# Fitting a minibinder to a loop and its neighbouring helices on chorismate mutase

How does a small helical protein grip a surface that is part loop and part helix, part greasy and part polar? The site considered here, on chorismate mutase from Rhodococcus, mixes proline, valine and methionine with polar and charged side chains. A binder has to cover the hydrophobic parts without leaving the polar groups stranded, cut off from water and short of a partner.

The target sequence: MDDFQPSTRPTQEHAAESDDARIDDLEQFRRELDAIDASLLETVRERLLLCQQIGEWKRVSNVPMMQPGRVHLVQERARQFALRHDLSPEFFESLYKLLISETCRLEDLVIDGQATEEETVRESVGPRSGSSS

The starting binder, 65 residues long: MTERERRIMEILEDLERTKRFYKEWVEKYRDPSVSPQDRRWYKMMAKHAVEYITWLKRQLKEALQ

Folding the sequences together gives this model.
Amino acid sequence: MDDFQPSTRPTQEHAAESDDARIDDLEQFRRELDAIDASLLETVRERLLLCQQIGEWKRVSNVPMMQPGRVHLVQERARQFALRHDLSPEFFESLYKLLISETCRLEDLVIDGQATEEETVRESVGPRSGSSS
Amino acid sequence: MTERERRIMEILEDLERTKRFYKEWVEKYRDPSVSPQDRRWYKMMAKHAVEYITWLKRQLKEALQ
Repeated sequence: MDDFQPSTRPTQEHAAESDDARIDDLEQFRRELDAIDASLLETVRERLLLCQQIGEWKRVSNVPMMQPGRVHLVQERARQFALRHDLSPEFFESLYKLLISETCRLEDLVIDGQATEEETVRESVGPRSGSSS
Repeated sequence: MTERERRIMEILEDLERTKRFYKEWVEKYRDPSVSPQDRRWYKMMAKHAVEYITWLKRQLKEALQ
């Protein structure tokens, strides 16, 4: 029978105060995280807007929307950032696959819209005039 | 080394590098162990690599004139 006295436990009032202090710490952490999340969302929005501007420049300049060497560079930088900070390289690679895929989706919508408009104009002029070219 | 010659060398390097990326991405796209999400990624990358190679070949032709 090794049962000792339960009277050595903290009082319930002290336990409740300790729980209240821990809940306040949790609420403070949540407020800090909310601020970080707001900044993250805004930064992602700014990145997408810049990529749309770059996409329009590429459209008028007849430059391909994707430069594979650039995509590889960005992926490798994300991987190395994770390694420097003792974070998952796989997570950061996946994060940047999502970012790049969304950028390509938006840029493809621009190209598809342009190609459709150009095809419509060319079809209206070329087929009706009977010229081949 | 002239600016024209430096530009030609840069195009050739980018072309060779992009061809290596294309080969790697096609191999990954055809690898049955690759997840469906990653397979779509590699297929997309391979498609854009072909488009970029085509554009680089045009840039090379223009630079050689």

Two binder helices form the interface. From the first, T18, F21 and W25 gather around target P68. The second runs from D38, near target K97, to W55, which lies against the target loop spanning N62 to Q67.

Every structure and binding outcome here comes from computation, and none has been measured. Each step makes one or two mutations in the binder and compares the result with the baseline, the best design up to that point.

## Step 1: H48→Y

H48, on the binder's second helix, rests against target M66. What happens with a larger ring here?

Prediction: The mutation is harmless, with no clear gain. Tyrosine keeps M66 and also reaches target C104, but the extra contact apparently adds little. The baseline keeps H48.

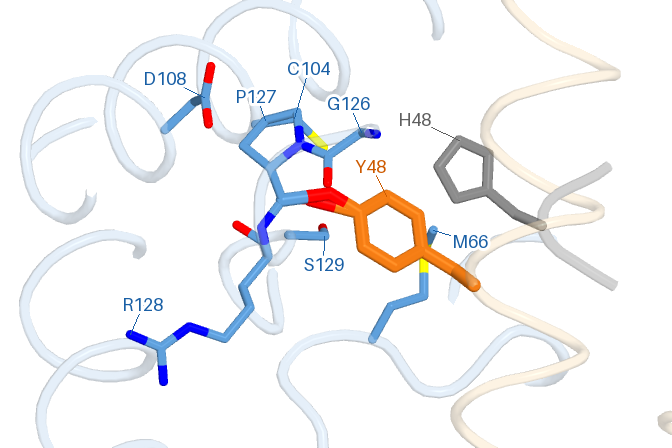
H48→Y near target M66 and C104, with the old side chain in gray, the new one in orange and target residues in blue. Only one of the repeated predictions is pictured each time, with dashes for its possible hydrogen bonds; the text goes by what most predictions agree on, which may be fewer bonds.

## Step 2: W25→L and H48→F

W25 touches target P68 from the first helix, while H48 touches target M66. How do leucine and phenylalanine fare in their places?

Prediction: Together they are harmful, and the pair is dropped. The binder cannot be placed reliably on the target. Losing the ring beside P68 or the polar groups at 48 could be responsible, but the two effects cannot be separated.

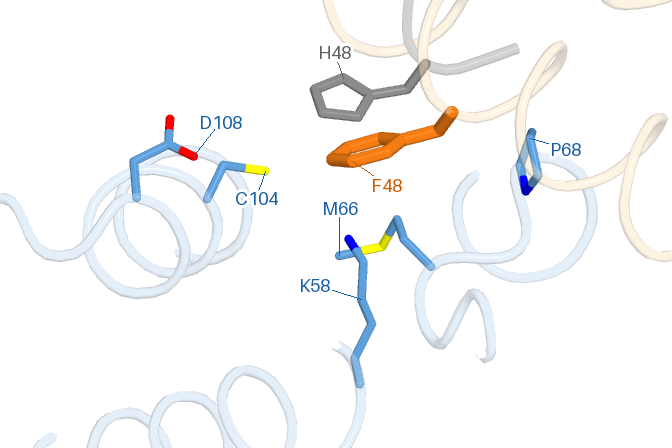
H48→F, with target M66, P68 and C104 among the residues drawn.

## Step 3: W41→F and W55→L

On the second helix, W41 lies against target V71, K97 and I100. W55 touches target P64 and hydrogen-bonds to the backbone of target N62. Can smaller hydrophobic residues do these jobs?

Prediction: The double mutation is harmful, so both tryptophans stay. No dependable pose emerges. Each replacement has less surface and lacks the indole NH, which may explain the loss, though neither can be blamed individually.

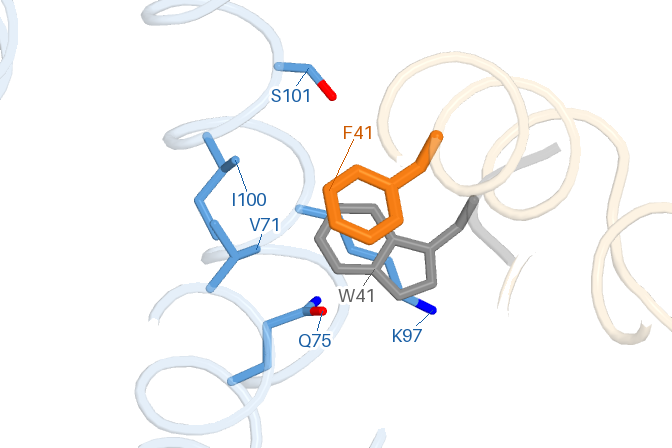
W41→F beside target V71, Q75, K97, I100 and S101.

## Step 4: F21→Y

F21, on the first helix, covers target P68, G69 and H72. What does adding a hydroxyl do?

Prediction: It is harmless but offers no advantage, and F21 remains. Tyrosine touches the same residues, and binder W55 picks up target V63. The hydroxyl seems to be accommodated without finding useful work.

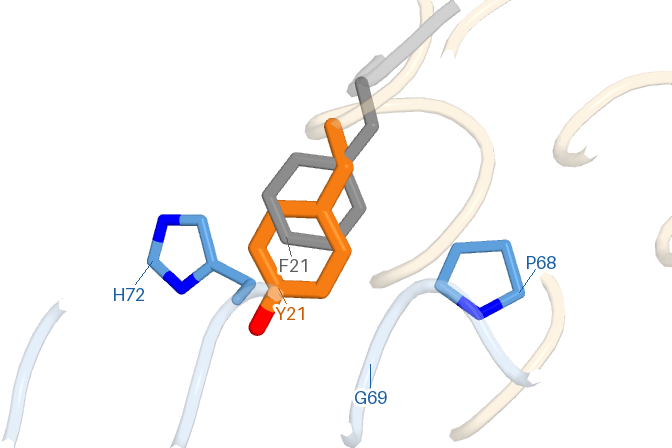
F21→Y next to target P68, G69 and H72.

## Step 5: K43→R

K43 sits on the second helix without any lasting target contact. Does the form of its positive charge matter?

Prediction: This exchange is harmless and leaves the baseline unchanged. Arginine finds no steady partner on the target either, as might be expected of a conservative swap away from the interface.

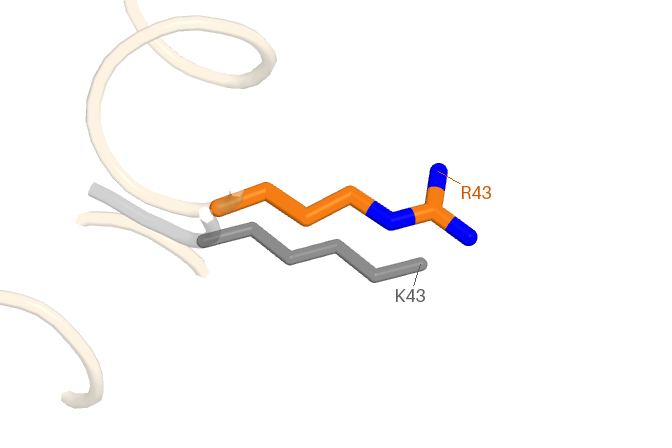
K43→R, with no target residue near enough to be drawn.

## Step 6: Y52→S

Y52 extends from the second helix across target P64, Q67 and P68. What if it keeps a hydroxyl but gives up its ring?

Prediction: Serine is harmful and is not kept. It touches only P68, and the binder moves. W41 gains a hydrogen bond to the backbone of target K97 and W55 reaches target V63, but these apparently cannot make up for the ring's lost coverage.

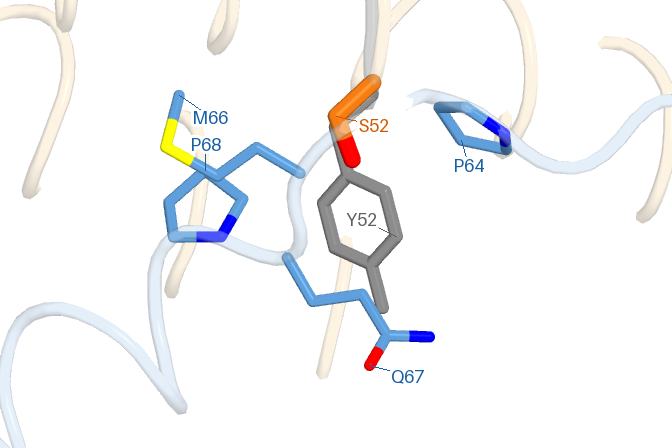
Y52→S beside target P64, M66, Q67 and P68.

## Step 7: W41→R

W41 fills the space among target V71, K97 and I100. Can arginine, also long and flat at its tip, take over?

Prediction: The mutation is very harmful, and W41 stays. The binder has no reliable placement. A likely reason is that arginine brings positive charge next to a lysine while removing the broad surface that covered valine and isoleucine.

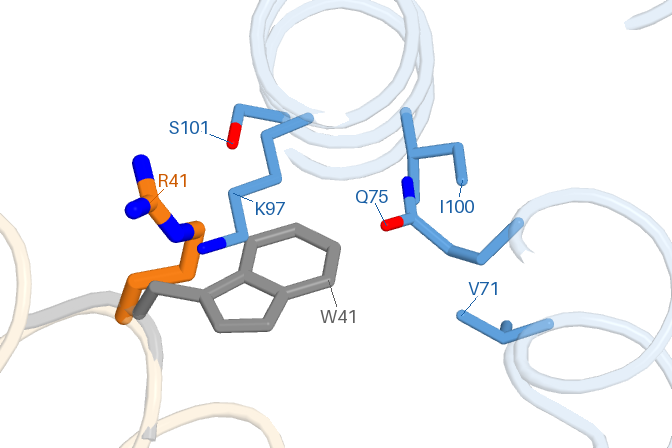
W41→R near target V71, K97 and I100, with the variant superimposed on the earlier design's pose.

## Step 8: Y52→H

Binder Y52 bridges target P64, Q67 and P68. How does a smaller, more polar ring compare?

Prediction: Histidine is harmful, leaving the baseline as it is. It holds on to Q67 and P68 but loses P64. Being aromatic seems insufficient if the ring cannot reach both prolines.

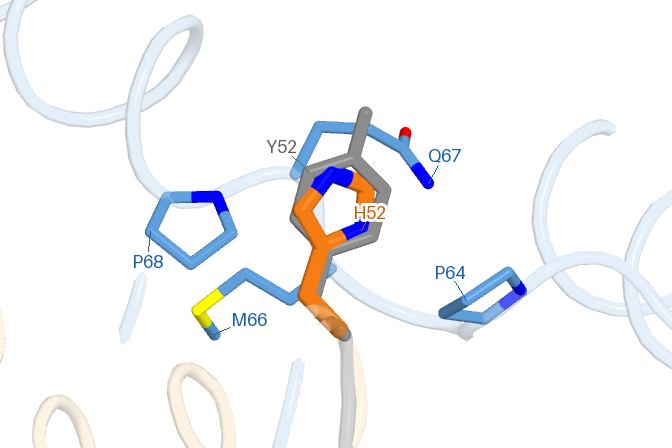
Y52→H by target P64, Q67 and P68, with the old binder overlaid on the new pose.

## Step 9: Y52→D

The target residues under Y52, namely P64, Q67 and P68, are all uncharged. How does this patch respond to an acid?

Prediction: The effect is harmful, and aspartate is set aside. The pose becomes uncertain. This short side chain probably covers little of the prolines, which offer nothing to offset its charge.

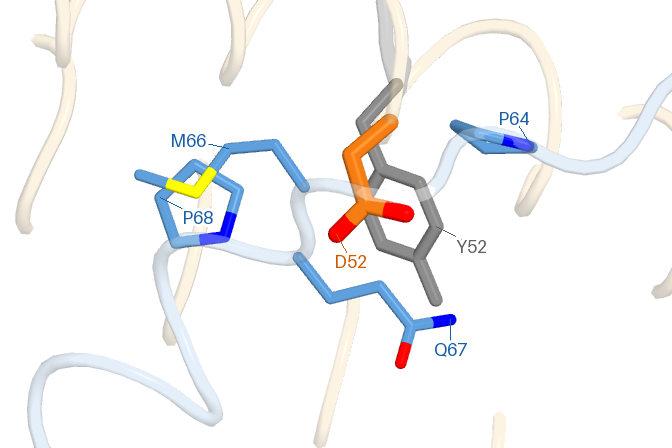
Y52→D near target P64, M66, Q67 and P68.

## Step 10: W25→M and W55→H

W25 leans on target P68, and W55 meets target P64 and the N62 backbone. What do a flexible methionine and a compact histidine make of these spots?

Prediction: This pairing is harmful and is discarded. It yields no trustworthy pose. Histidine can donate a hydrogen bond but may lack the reach, and methionine has no flat face for the proline. Either could be the cause.

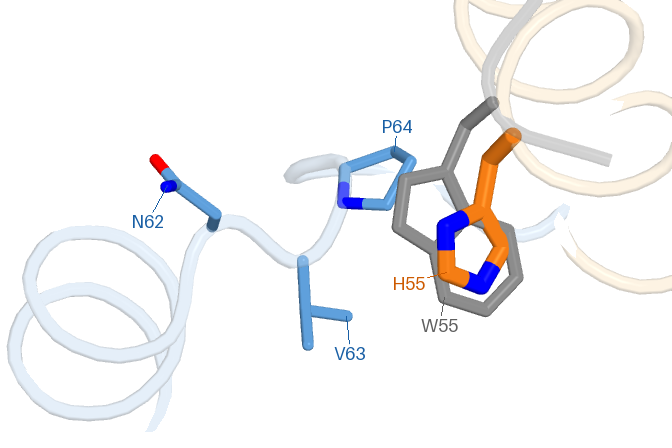
W55→H alongside target N62, V63 and P64.

## Step 11: Y52→I

Y52 lays its ring over target P64, Q67 and P68. Does a branched hydrocarbon serve as well?

Prediction: Isoleucine is harmful, so tyrosine stays. It touches both prolines and target M66 but misses Q67. The binder shifts, with T18 leaving target P68 and W41 gaining a hydrogen bond to the target K97 backbone. Shape appears to matter here as well as hydrophobicity.

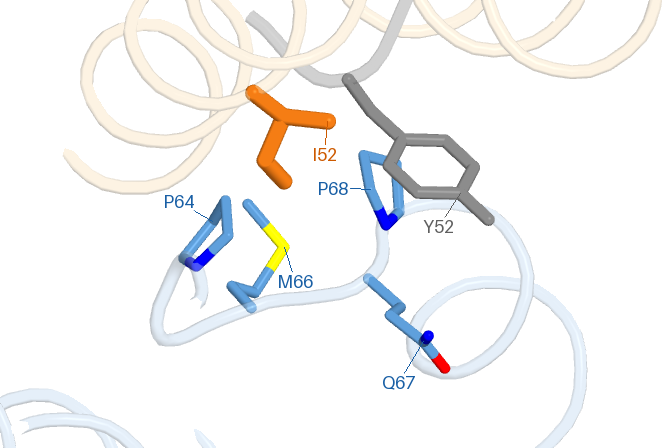
Y52→I beside target P64, M66, Q67 and P68.

## Step 12: D38→P and Y52→R

D38, early in the second helix, forms a salt bridge with target K97, while Y52 spans target P64, Q67 and P68. What follows from putting proline at one and arginine at the other?

Prediction: The combination is severely harmful and is dropped. No convincing pose is found. It removes the salt bridge's acid and puts a charge where the ring was, and both may contribute.

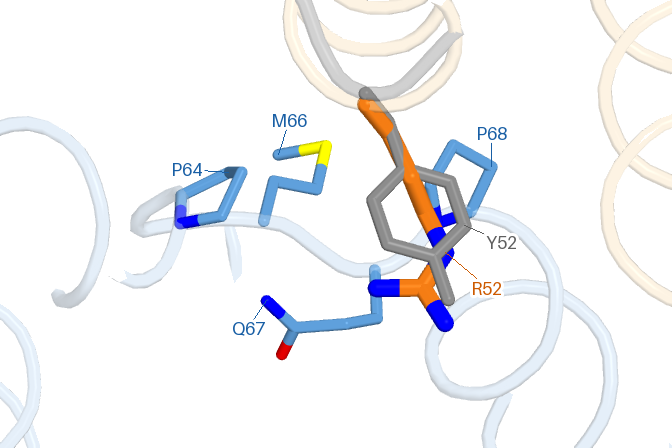
Y52→R near target P64, Q67 and P68, with the variant placed on the earlier design's pose.

## Step 13: W25→Y

W25, on the first helix, touches only target P68. How does a single ring with a hydroxyl compare?

Prediction: Tyrosine is helpful, and Y25 enters the baseline. It keeps the P68 contact, while binder M45 trades target M66 for P68. The slimmer ring may let neighbouring side chains settle more closely around the proline.

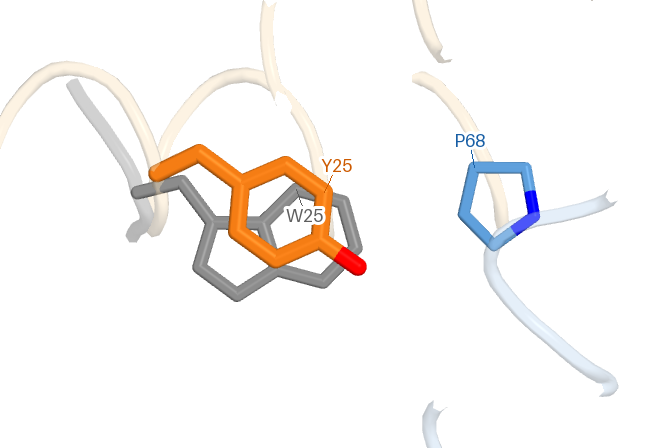
W25→Y next to target P68.

## Step 14: R17→Q and A46→S

R17, on the first helix, just grazes target G69. A46, on the second, has no persistent target contact. Do changes this peripheral register?

Prediction: The pair is helpful, and both mutations are carried forward. The binder repositions, yet Q17 still only brushes G69 and S46 has no steady target partner. Their contacts do not explain the gain, and neither can be credited alone.

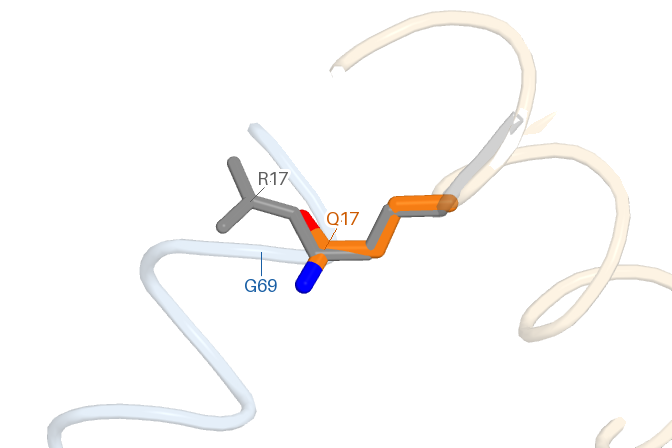
R17→Q near target G69, with the old binder overlaid on the new pose.

## Step 15: K23→I and I53→L

Neither K23 on the first helix nor I53 on the second holds a regular target contact. What comes of removing a charge from one and moving the branch point of the other?

Prediction: The two are harmless together, with no benefit that would change the baseline. The pose moves, but both positions stay out of steady contact, which probably explains the indifference.

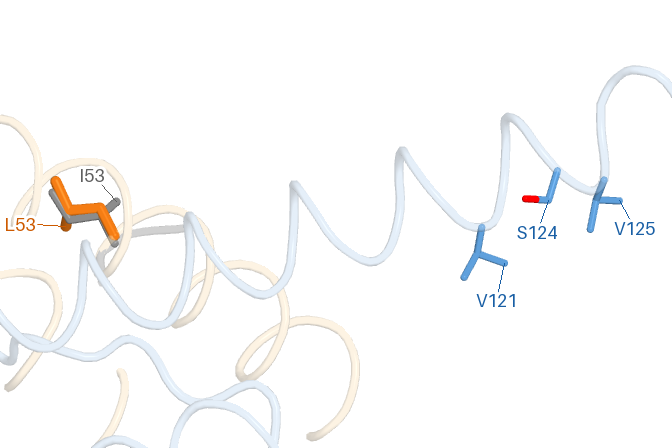
I53→L, with target V121, S124 and V125 drawn.

## Step 16: Y25→F and K43→V

Y25 rests on target P68, and K43 has no stable target partner. How does the binder take losing a hydroxyl and a charge?

Prediction: The result is harmful, so Y25 and K43 remain. F25 still touches P68, and V43 makes no lasting contact. However, the binder shifts and loses hydrogen bonds that the baseline makes from W41 to the target K97 backbone and from Y42 to K97. That loss may be the cost, though which mutation triggers it is unclear.

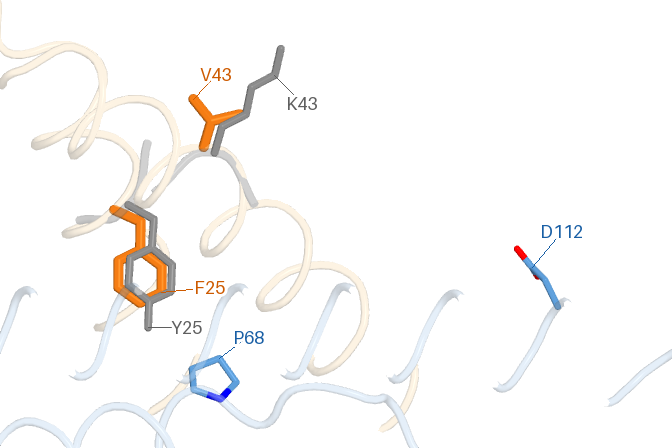
Y25→F and K43→V, with target P68 and D112 drawn.

## Step 17: I53→P

I53 has no steady target contact and sits next to Y52 in the second helix. What does proline do here?

Prediction: Proline is harmful and is left out. It also lacks a steady contact, but the pose changes: Y25 comes off target P68 and M45 picks up target M66. Leucine was tolerated here in step 15, so the likely problem is the backbone, where proline cannot donate a helical hydrogen bond.

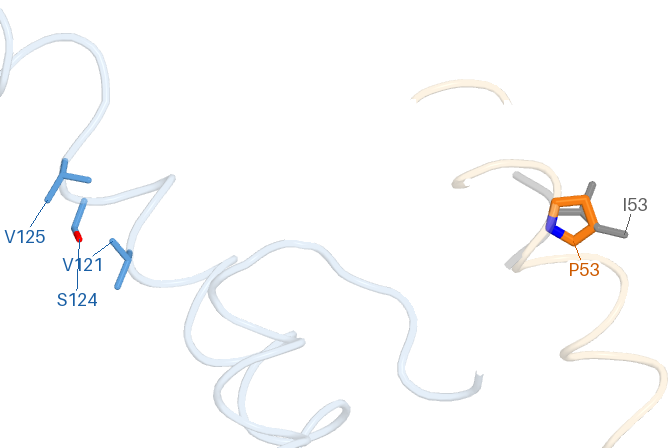
I53→P, shown with target V121, S124 and V125.

## Step 18: F21→L

F21 spreads over target P68, G69 and H72. What happens when an aliphatic side chain replaces the ring?

Prediction: The swap is helpful, and L21 joins the baseline. Leucine keeps P68 and H72 but gives up G69. The binder adjusts, and D38 now nestles against target K97. Since tyrosine made no difference on an earlier baseline, reduced bulk may be what lets the binder sit better.

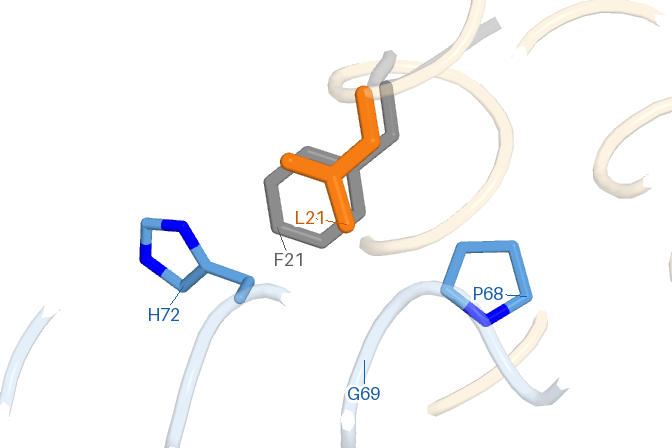
F21→L beside target P68, G69 and H72.

## Step 19: Y25→F and E51→Y

Y25 contacts target P68, while E51, on the second helix, only skims target P64. How do phenylalanine at 25 and a new ring at 51 work out?

Prediction: This pair is harmful and is not adopted. F25 keeps P68 and Y51 settles against P64, but D38 no longer fits snugly against target K97. Both designs with F25 do worse, which hints that the hydroxyl matters, although each carries a second mutation.

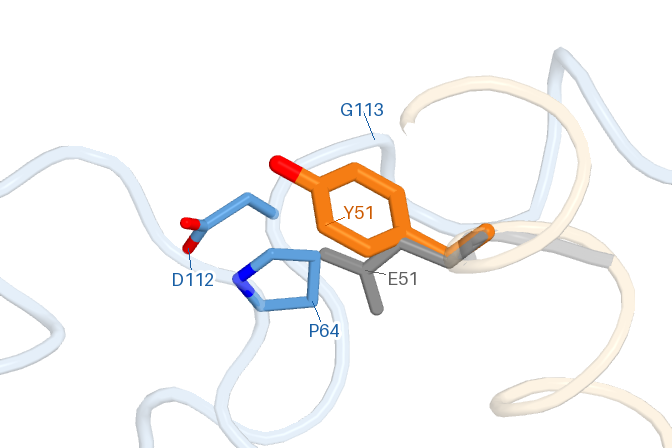
E51→Y near target P64, D112 and G113, with the old binder overlaid on the new pose.

## What this target wants

The best design comes from step 18 and carries R17→Q, F21→L, W25→Y and A46→S. It is predicted to be a large improvement on the start, with a confidently modelled interface.

Its sequence: MTERERRIMEILEDLEQTKRLYKEYVEKYRDPSVSPQDRRWYKMMSKHAVEYITWLKRQLKEALQ

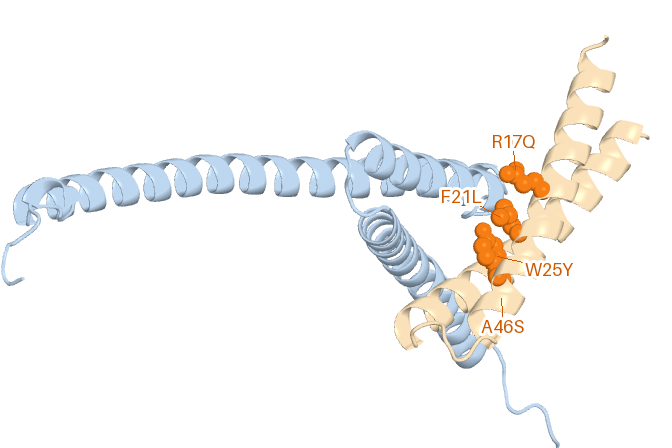
The whole final complex, with the target in pale blue, the binder in pale orange and side chains that differ from the start as orange spheres.

The predictions favor surrounding target P68 with binder T18, L21, Y25, M45 and Y52. Position 21 does best with a medium-sized hydrophobic residue, and position 25 with tyrosine. Position 52 favors tyrosine's long, flat ring across target P64, Q67 and P68, with smaller, branched and acidic replacements all doing worse.

At the target's helices, the predictions favor tryptophan at 41. It lies against target V71, Q75, K97 and I100 and hydrogen-bonds to S101 and the K97 backbone. Binder D38 adds a salt bridge to K97, Y42 adds a hydrogen bond to it, and M44 covers target C104.

Along the loop, binder H48 meets target M66, and tyrosine is tolerated in its place. W55 covers target V63 and P64 and hydrogen-bonds to the N62 backbone. It looks worth keeping, though it is only ever changed alongside another residue.

The predictions argue against positive charge at 41, giving up the tyrosine at 52, and proline within the second helix at 53. They also suggest that an extra contact is no guarantee of progress, so each side chain is best judged by how the whole binder sits around it.